Student: Which surface of nitrogen regulatory protein P-II does this nanobody cover?

Target: MKLVTAVIKPFKLDEVREALSALGVQGLTVTEVKGFGRQKGQTEIYRGAEYMVSFLPKVKLEVAITDNLVDQVVEAITKTAQTGKIGDGKIFVLDVSQAVRIRTGETGDDAL

Starting nanobody: EVQLVESGGGLVQAGGSLRLSCVASGIISEDTSLAWYRQPPGNERDWVATIGKDLKLYADSVKGRFTVSRDNAKNTLYLQMNSLEPEDTATYYCWDLNRKIWGQGTLVTVSS

Modelled complex:
Amino acid sequence: MKLVTAVIKPFKLDEVREALSALGVQGLTVTEVKGFGRQKGQTEIYRGAEYMVSFLPKVKLEVAITDNLVDQVVEAITKTAQTGKIGDGKIFVLDVSQAVRIRTGETGDDAL
Amino acid sequence: EVQLVESGGGLVQAGGSLRLSCVASGIISEDTSLAWYRQPPGNERDWVATIGKDLKLYADSVKGRFTVSRDNAKNTLYLQMNSLEPEDTATYYCWDLNRKIWGQGTLVTVSS
Repeated sequence: MKLVTAVIKPFKLDEVREALSALGVQGLTVTEVKGFGRQKGQTEIYRGAEYMVSFLPKVKLEVAITDNLVDQVVEAITKTAQTGKIGDGKIFVLDVSQAVRIRTGETGDDAL
Repeated sequence: EVQLVESGGGLVQAGGSLRLSCVASGIISEDTSLAWYRQPPGNERDWVATIGKDLKLYADSVKGRFTVSRDNAKNTLYLQMNSLEPEDTATYYCWDLNRKIWGQGTLVTVSS
């Protein structure tokens, strides 16, 4: 079992969600976050002050999946979230040592 | 009870082409998501390609060489394999993402 977490541009959320739904992914957690970027923070220094690189709105997706789905889920998110421009985000794949469905006590892949 | 049956495997020289078929005993539609996996000799089963509603995905190792398609009227999934390489040698399996069933596999051998 892996946890796939992706930070993506907010306007790509619906496309990513539809692609994951087509792969049979049922559980998806979405969190609104802000990303720290260095977009225009390297422009210039005015009166000895530097301009901070601003936080930008992002969306964090989290989905737990069986190992055999990891590669195609990563490809789906990449393909649908990609614009080719700075700020497209990142995908992290984490091992899940324990999963428990709270309602039933089912564990591992049975918790999904 | 749905079954998946692969066919079209065989021996081919490097640079050659093959088309694999997977026939489902049940109905497939635009909402059905199907995938190809392959198991090289002595290795685990690797994802190759997925087709779903408005979605086609490919593993990096096959992008540009393999094409997934389907004919819903015939309940058939296809894999067109071009520019075959010896590392494409594997047993190829069809997978239904929703029903979680495997086909029996068809062997592809690519000789140098």

Tutor: A mostly helical patch, where target Ala19, Ala22, Leu23 and Ala76 offer nonpolar surface beside polar Asn68, Gln72, Glu75 and Lys79. Numbering is sequential along each chain, not an antibody scheme. The structures are computed, so every effect on binding is a prediction rather than a measurement.

Student: What happens when nanobody Leu57 goes to Lys in CDR2, and Leu97 to Phe in CDR3?

Tutor: The pair is predicted to be very damaging. Leu57 rests against target Leu23, Glu75 and Ala76, and Leu97 against target Leu23. The variant cannot be placed reliably; a charge may suit that largely nonpolar spot poorly.

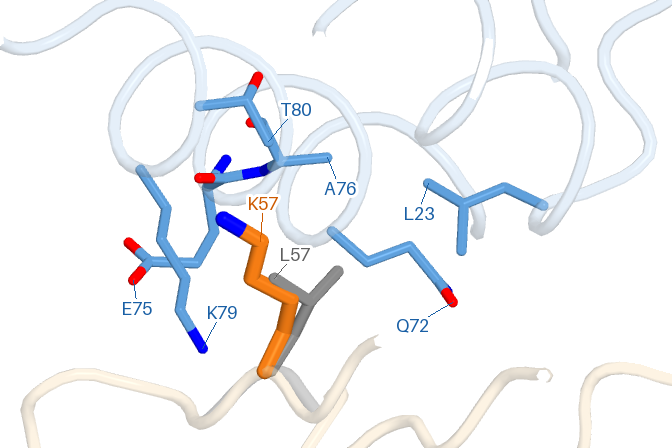
Leu57 to Lys, overlaid on the earlier pose near target Leu23, Glu75 and Ala76, with the old side chain gray, the new orange and the target blue. In every panel, a dashed line is a polar contact in that particular model; the text follows the consensus of the predictions, so the two can differ.

Student: And Gly52 to Ala, Lys56 to Ile and Trp95 to Gln?

Tutor: This variant is predicted to bind more tightly and becomes the working design. In CDR2, Ala52's methyl group meets target Ala22, where glycine has no steady contact. Residue 56 keeps its backbone hydrogen bond to target Lys79, and residue 95 still grazes target Asn68. The methyl plausibly helps, but its effect is not isolated.

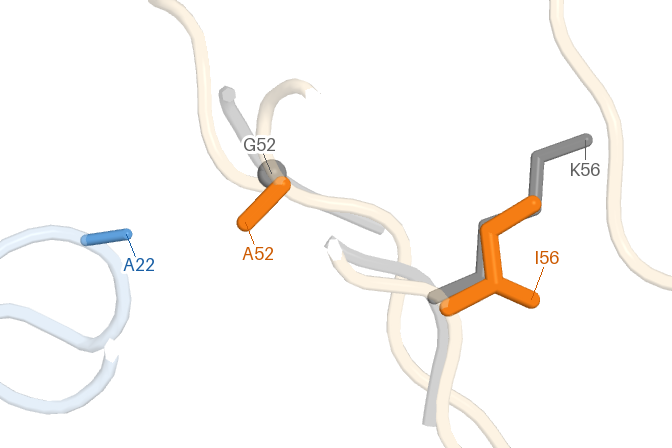
Lys56 to Ile and Gly52 to Ala, with target Ala22.

Student: What about Ser33 to Met in CDR1, with Leu55 to Phe in CDR2?

Tutor: The calculation strongly disfavors them. Ser33 hydrogen-bonds to the backbone of target Ala22, and Leu55 contacts target Ala19. Larger side chains may not fit, but no dependable pose emerges to show it.

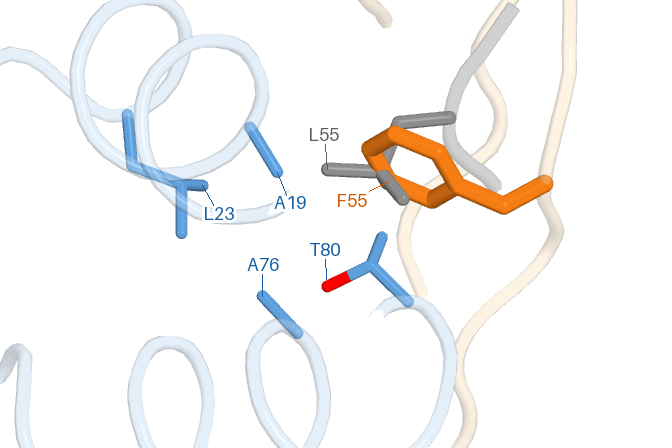
Leu55 to Phe, near target Ala19 and Leu23.

Student: Ile56 to Tyr and Leu57 to Ala?

Tutor: Predicted binding is much weaker. The variant's placement is uncertain, though alanine probably cannot match Leu57's reach across target Glu75, Ala76 and Lys79.

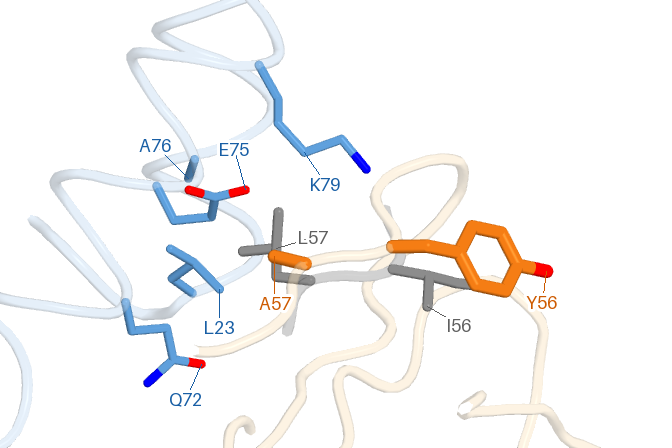
Leu57 to Ala and Ile56 to Tyr, near target Glu75, Ala76 and Lys79.

Student: How do Ser33 to Gly, Ile56 to Leu and Leu57 to Pro fare?

Tutor: They are predicted to destabilize the complex greatly, leaving no trustworthy pose. Glycine removes Ser33's hydroxyl, and proline might distort the neighboring backbone that bonds to target Lys79.

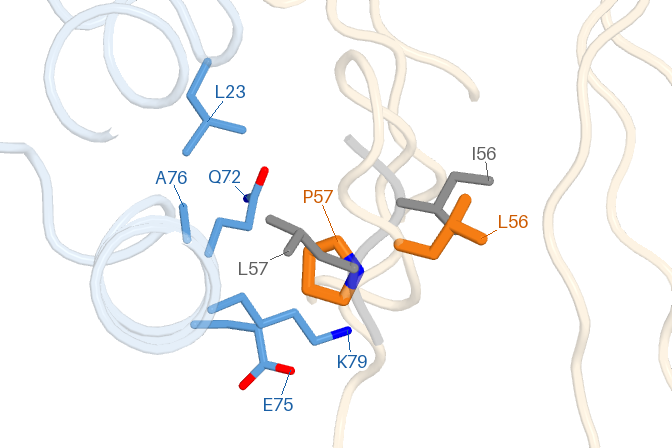
Leu57 to Pro and Ile56 to Leu, near target Glu75 and Lys79.

Student: Suppose Ser33 goes to Thr, Ala52 to Val and Leu57 to Tyr?

Tutor: That trial is heavily disfavored by the calculation. All three positions keep their contacts, and Thr33 and Tyr57 add target Leu23, but Leu55 loses target Ala19. Extra bulk may shift CDR2, though the contacts hardly explain so large a penalty.

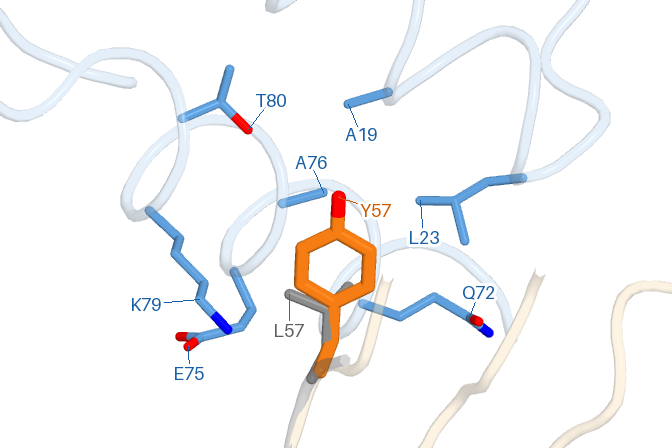
Leu57 to Tyr, near target Leu23, Glu75, Ala76 and Lys79.

Student: What of Gln95 back to Trp, with Leu97 to Asn?

Tutor: They are predicted to be advantageous, and both enter the working design. Where Leu97 simply leans on target Leu23, Asn97 hydrogen-bonds to its backbone and contacts target Leu69, suggesting that an amide suits this edge. Trp95 only brushes the target. Nanobody Trp102 gains target Asn68, while Ser33 shifts from target Ala22 to Leu23.

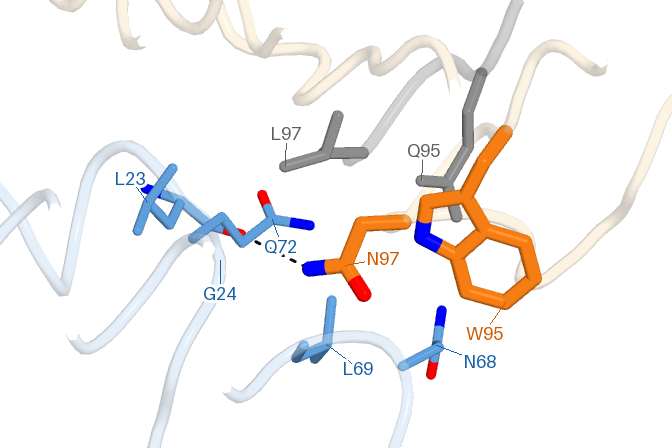
Leu97 to Asn and Gln95 to Trp, near target Leu23, Asn68 and Leu69.

Student: Ser33 to Leu and Tyr58 to Leu?

Tutor: This variant is predicted to bind far more weakly. Leu33 still touches target Leu23 but lacks the hydroxyl that bonds to its backbone. Asn97 loses its bond there too, and nanobody Tyr37 and Trp102 stop packing against target Asn68. Residue 58 stays peripheral.

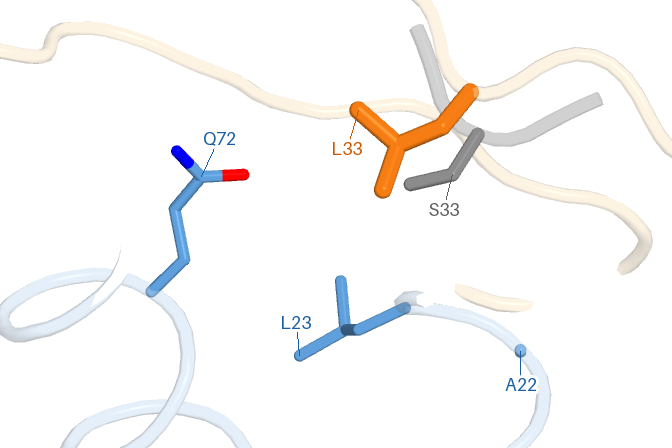
Ser33 to Leu, near target Ala22, Leu23 and Gln72.

Student: How about Ala35 to Arg in CDR1, Ile56 to Thr and Leu57 to Val?

Tutor: Together they are predicted to be severely damaging. Arg35 adds hydrogen bonds to target Leu23 and Gln72, and Thr56 to target Lys79. However, residues 33 and 57 lose their packing against target Leu23, and framework Tyr37 loses its hold on target Asn68. The new bonds apparently cannot repay a disturbed fit.

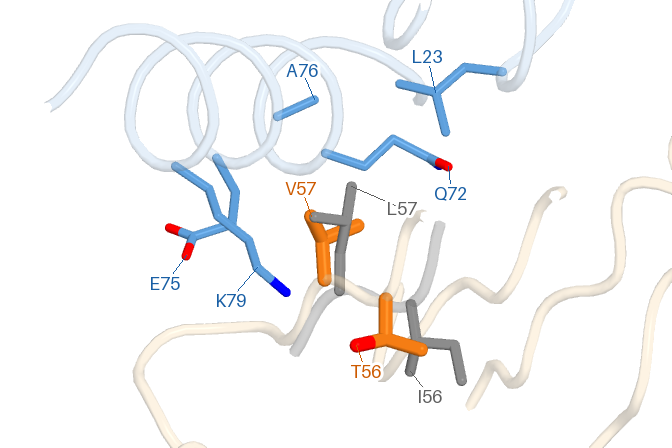
Leu57 to Val and Ile56 to Thr, near target Leu23 and Lys79.

Student: And Thr50 to Ser, Ala52 to Ile and Trp95 to Asn?

Tutor: The calculation disfavors these by a wide margin. Ser50 in CDR2 preserves the hydrogen bond to target Gln72, but packing thins: residues 33 and 52 lose it with target Leu23, Tyr37 with target Asn68, and Asn97 with target Leu69. Asn95 makes no lasting contact.

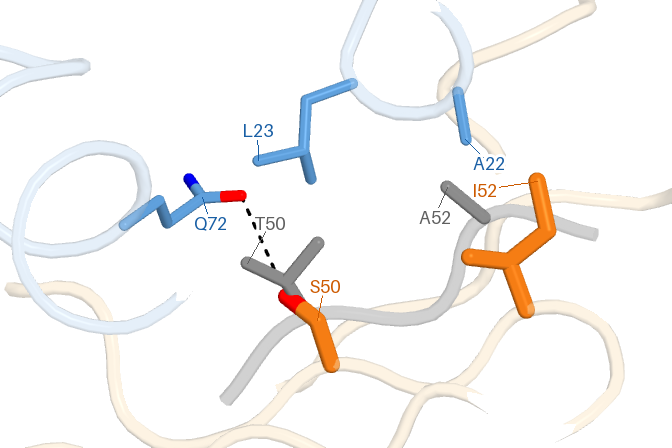
Ala52 to Ile and Thr50 to Ser, near target Ala22, Leu23 and Gln72.

Student: What follows from Ala35 to Pro, Leu57 to Tyr and Tyr58 to His?

Tutor: A large predicted destabilization. Pro35 sits more firmly against target Gln72, and residues 57 and 58 keep their partners. Yet target Leu23 loses both Leu55's packing and Asn97's hydrogen bond, so the harm may be indirect.

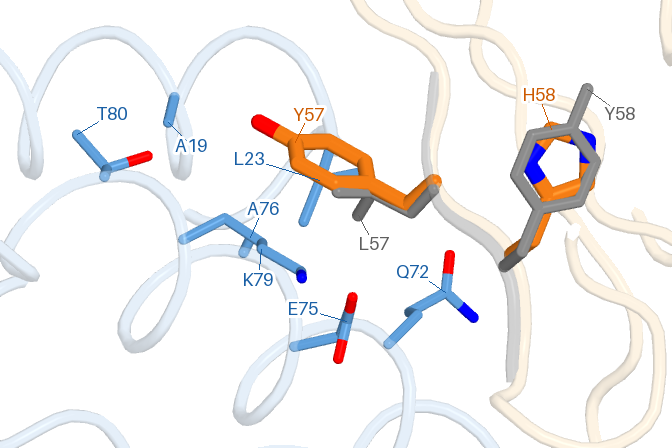
Leu57 to Tyr and Tyr58 to His, near target Leu23, Glu75 and Ala76.

Student: Thr50 to Asn with Leu55 to Val?

Tutor: That variant is predicted to bind more weakly. Asn50 still bonds to target Gln72 and adds packing there, while the shorter Val55 keeps target Ala19 but trades Leu23 for Ala22. Lost reach may matter, although either substitution could be responsible.

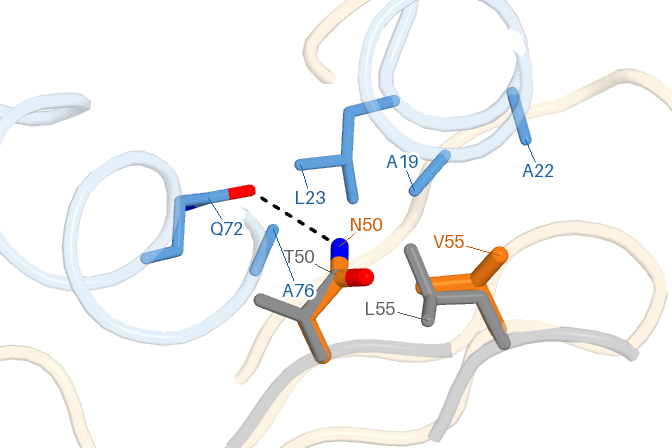
Leu55 to Val and Thr50 to Asn, near target Ala19, Leu23 and Gln72.

Student: What about Ile56 to Tyr and Asn97 to Asp?

Tutor: They are disfavored by the calculation. Tyr56 retains the backbone bond to target Lys79, but Asp97 only skims target Leu23 and Leu69, and Trp102 loses target Asn68. Aspartate lacks asparagine's side-chain donor, which may explain the missing bond to the target backbone.

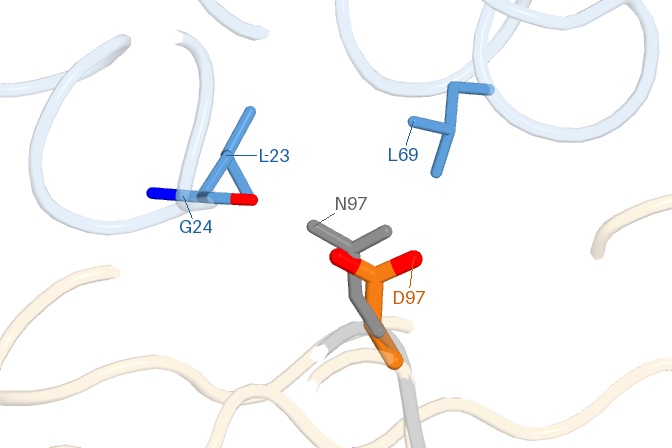
Asn97 to Asp, near target Leu23, Gly24 and Leu69.

Student: Ser33 to Thr and Ala52 to Ile?

Tutor: The pair is predicted to be highly damaging. Ser33 and Ala52 lie close against the target's Ala22 and Leu23 segment. Branched replacements may crowd it, but the variant has no reliable pose to inspect.

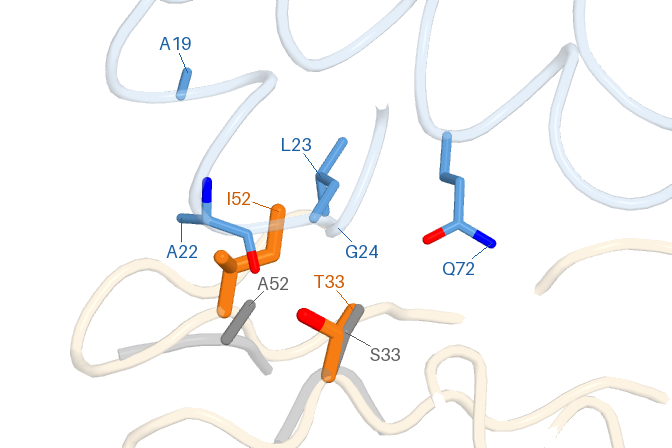
Ala52 to Ile and Ser33 to Thr, overlaid on the earlier pose near target Ala22 and Leu23.

Student: And Lys53 to Gly in CDR2, with Asn98 to Phe in CDR3?

Tutor: These are predicted to stabilize the complex, and both join the working design. Residue 53 gives up target Ala22, while Phe98 covers target Ala22 and Gly24, where Asn98 has no steady contact. Such small residues plausibly leave room for a ring, though glycine may contribute too. Ser33 bonds to target Ala22 again, and Asn97 exchanges its bond to target Leu23 for packing.

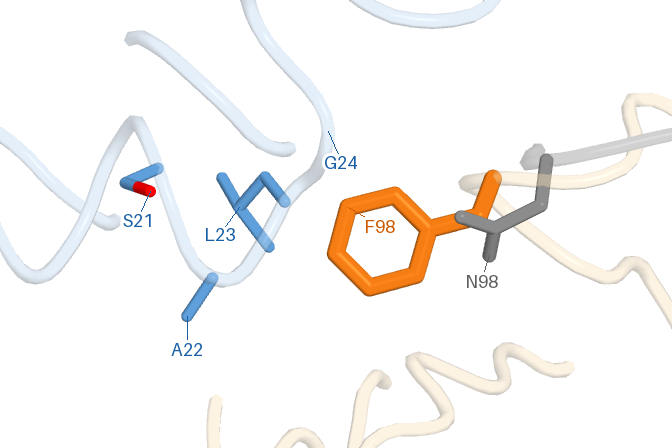
Asn98 to Phe, near target Ser21, Ala22 and Gly24.

Student: How do Thr32 to Ala and Lys100 to Arg fare?

Tutor: They are predicted to be tolerated, with about equal binding, so the working design stays unchanged. Residue 32 in CDR1 remains off the interface, and Arg100 in CDR3 gains only glancing contact with target Gly24, Thr66 and Leu69.

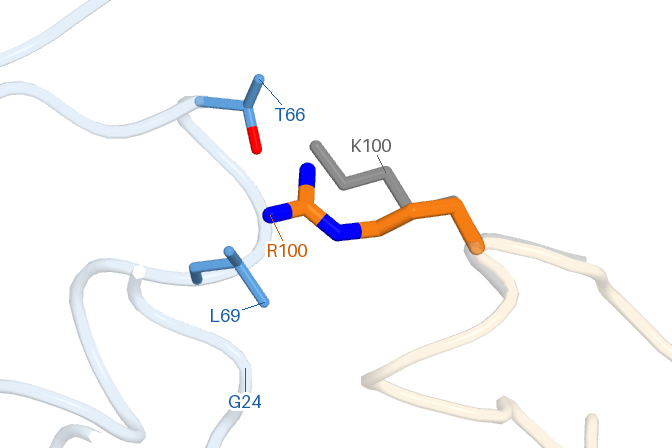
Lys100 to Arg, near target Gly24, Thr66 and Leu69.

Student: Ala52 to Tyr and Leu57 to Phe?

Tutor: Binding is predicted to be much weaker. Tyr52 stays on target Ala22, and Phe57 reaches target Ala19 and Thr80 while leaving Leu23. Hydrogen bonds disappear between Tyr37 and target Asn68, and between Thr50 and target Gln72, suggesting that the rings push the nanobody out of register.

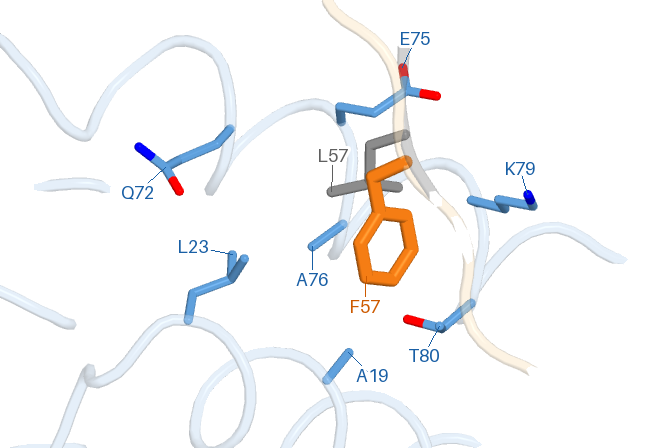
Leu57 to Phe, near target Ala19, Leu23, Ala76 and Thr80.

Student: Which design is best overall?

Tutor: The one carrying Gly52 to Ala, Lys53 to Gly, Lys56 to Ile, Leu97 to Asn and Asn98 to Phe. It is predicted to bind far more tightly than the start, with a confidently modeled interface.

Final nanobody: EVQLVESGGGLVQAGGSLRLSCVASGIISEDTSLAWYRQPPGNERDWVATIAGDLILYADSVKGRFTVSRDNAKNTLYLQMNSLEPEDTATYYCWDNFRKIWGQGTLVTVSS

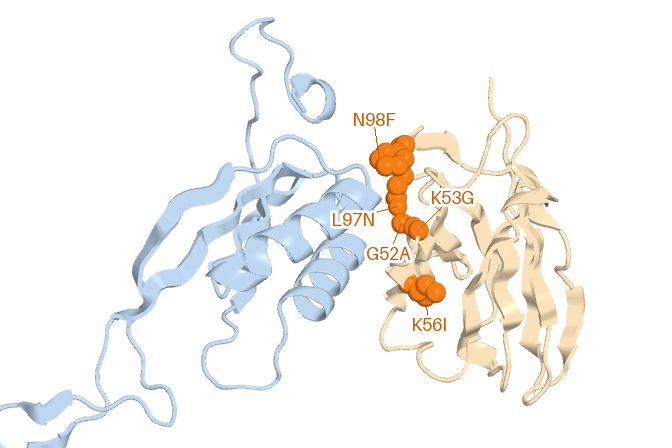
The final complex, with the target pale blue, the nanobody pale orange and side chains that differ from the start as orange spheres.

Student: So what does this target want from a binder?

Tutor: The predictions favor small Ser33 and Ala52 beside target Ala22, aromatic Phe98 over target Ala22 and Gly24, and leucines at 55 and 57 around target Leu23. They favor neutral hydrogen-bonding partners for target Gln72, here Tyr37, Thr50 and Asn97. Framework Trp47 lies across target Asp71, Gln72 and Glu75, nanobody Lys63 forms a salt bridge with that glutamate, and residue 56 holds target Lys79 through its backbone.

They disfavor variants that replace Ser33 or either leucine, enlarge Ala52, or put aspartate at 97. Since the substitutions come in groups, these preferences remain inferences, but they point toward adding contact at the rim while preserving the close central fit.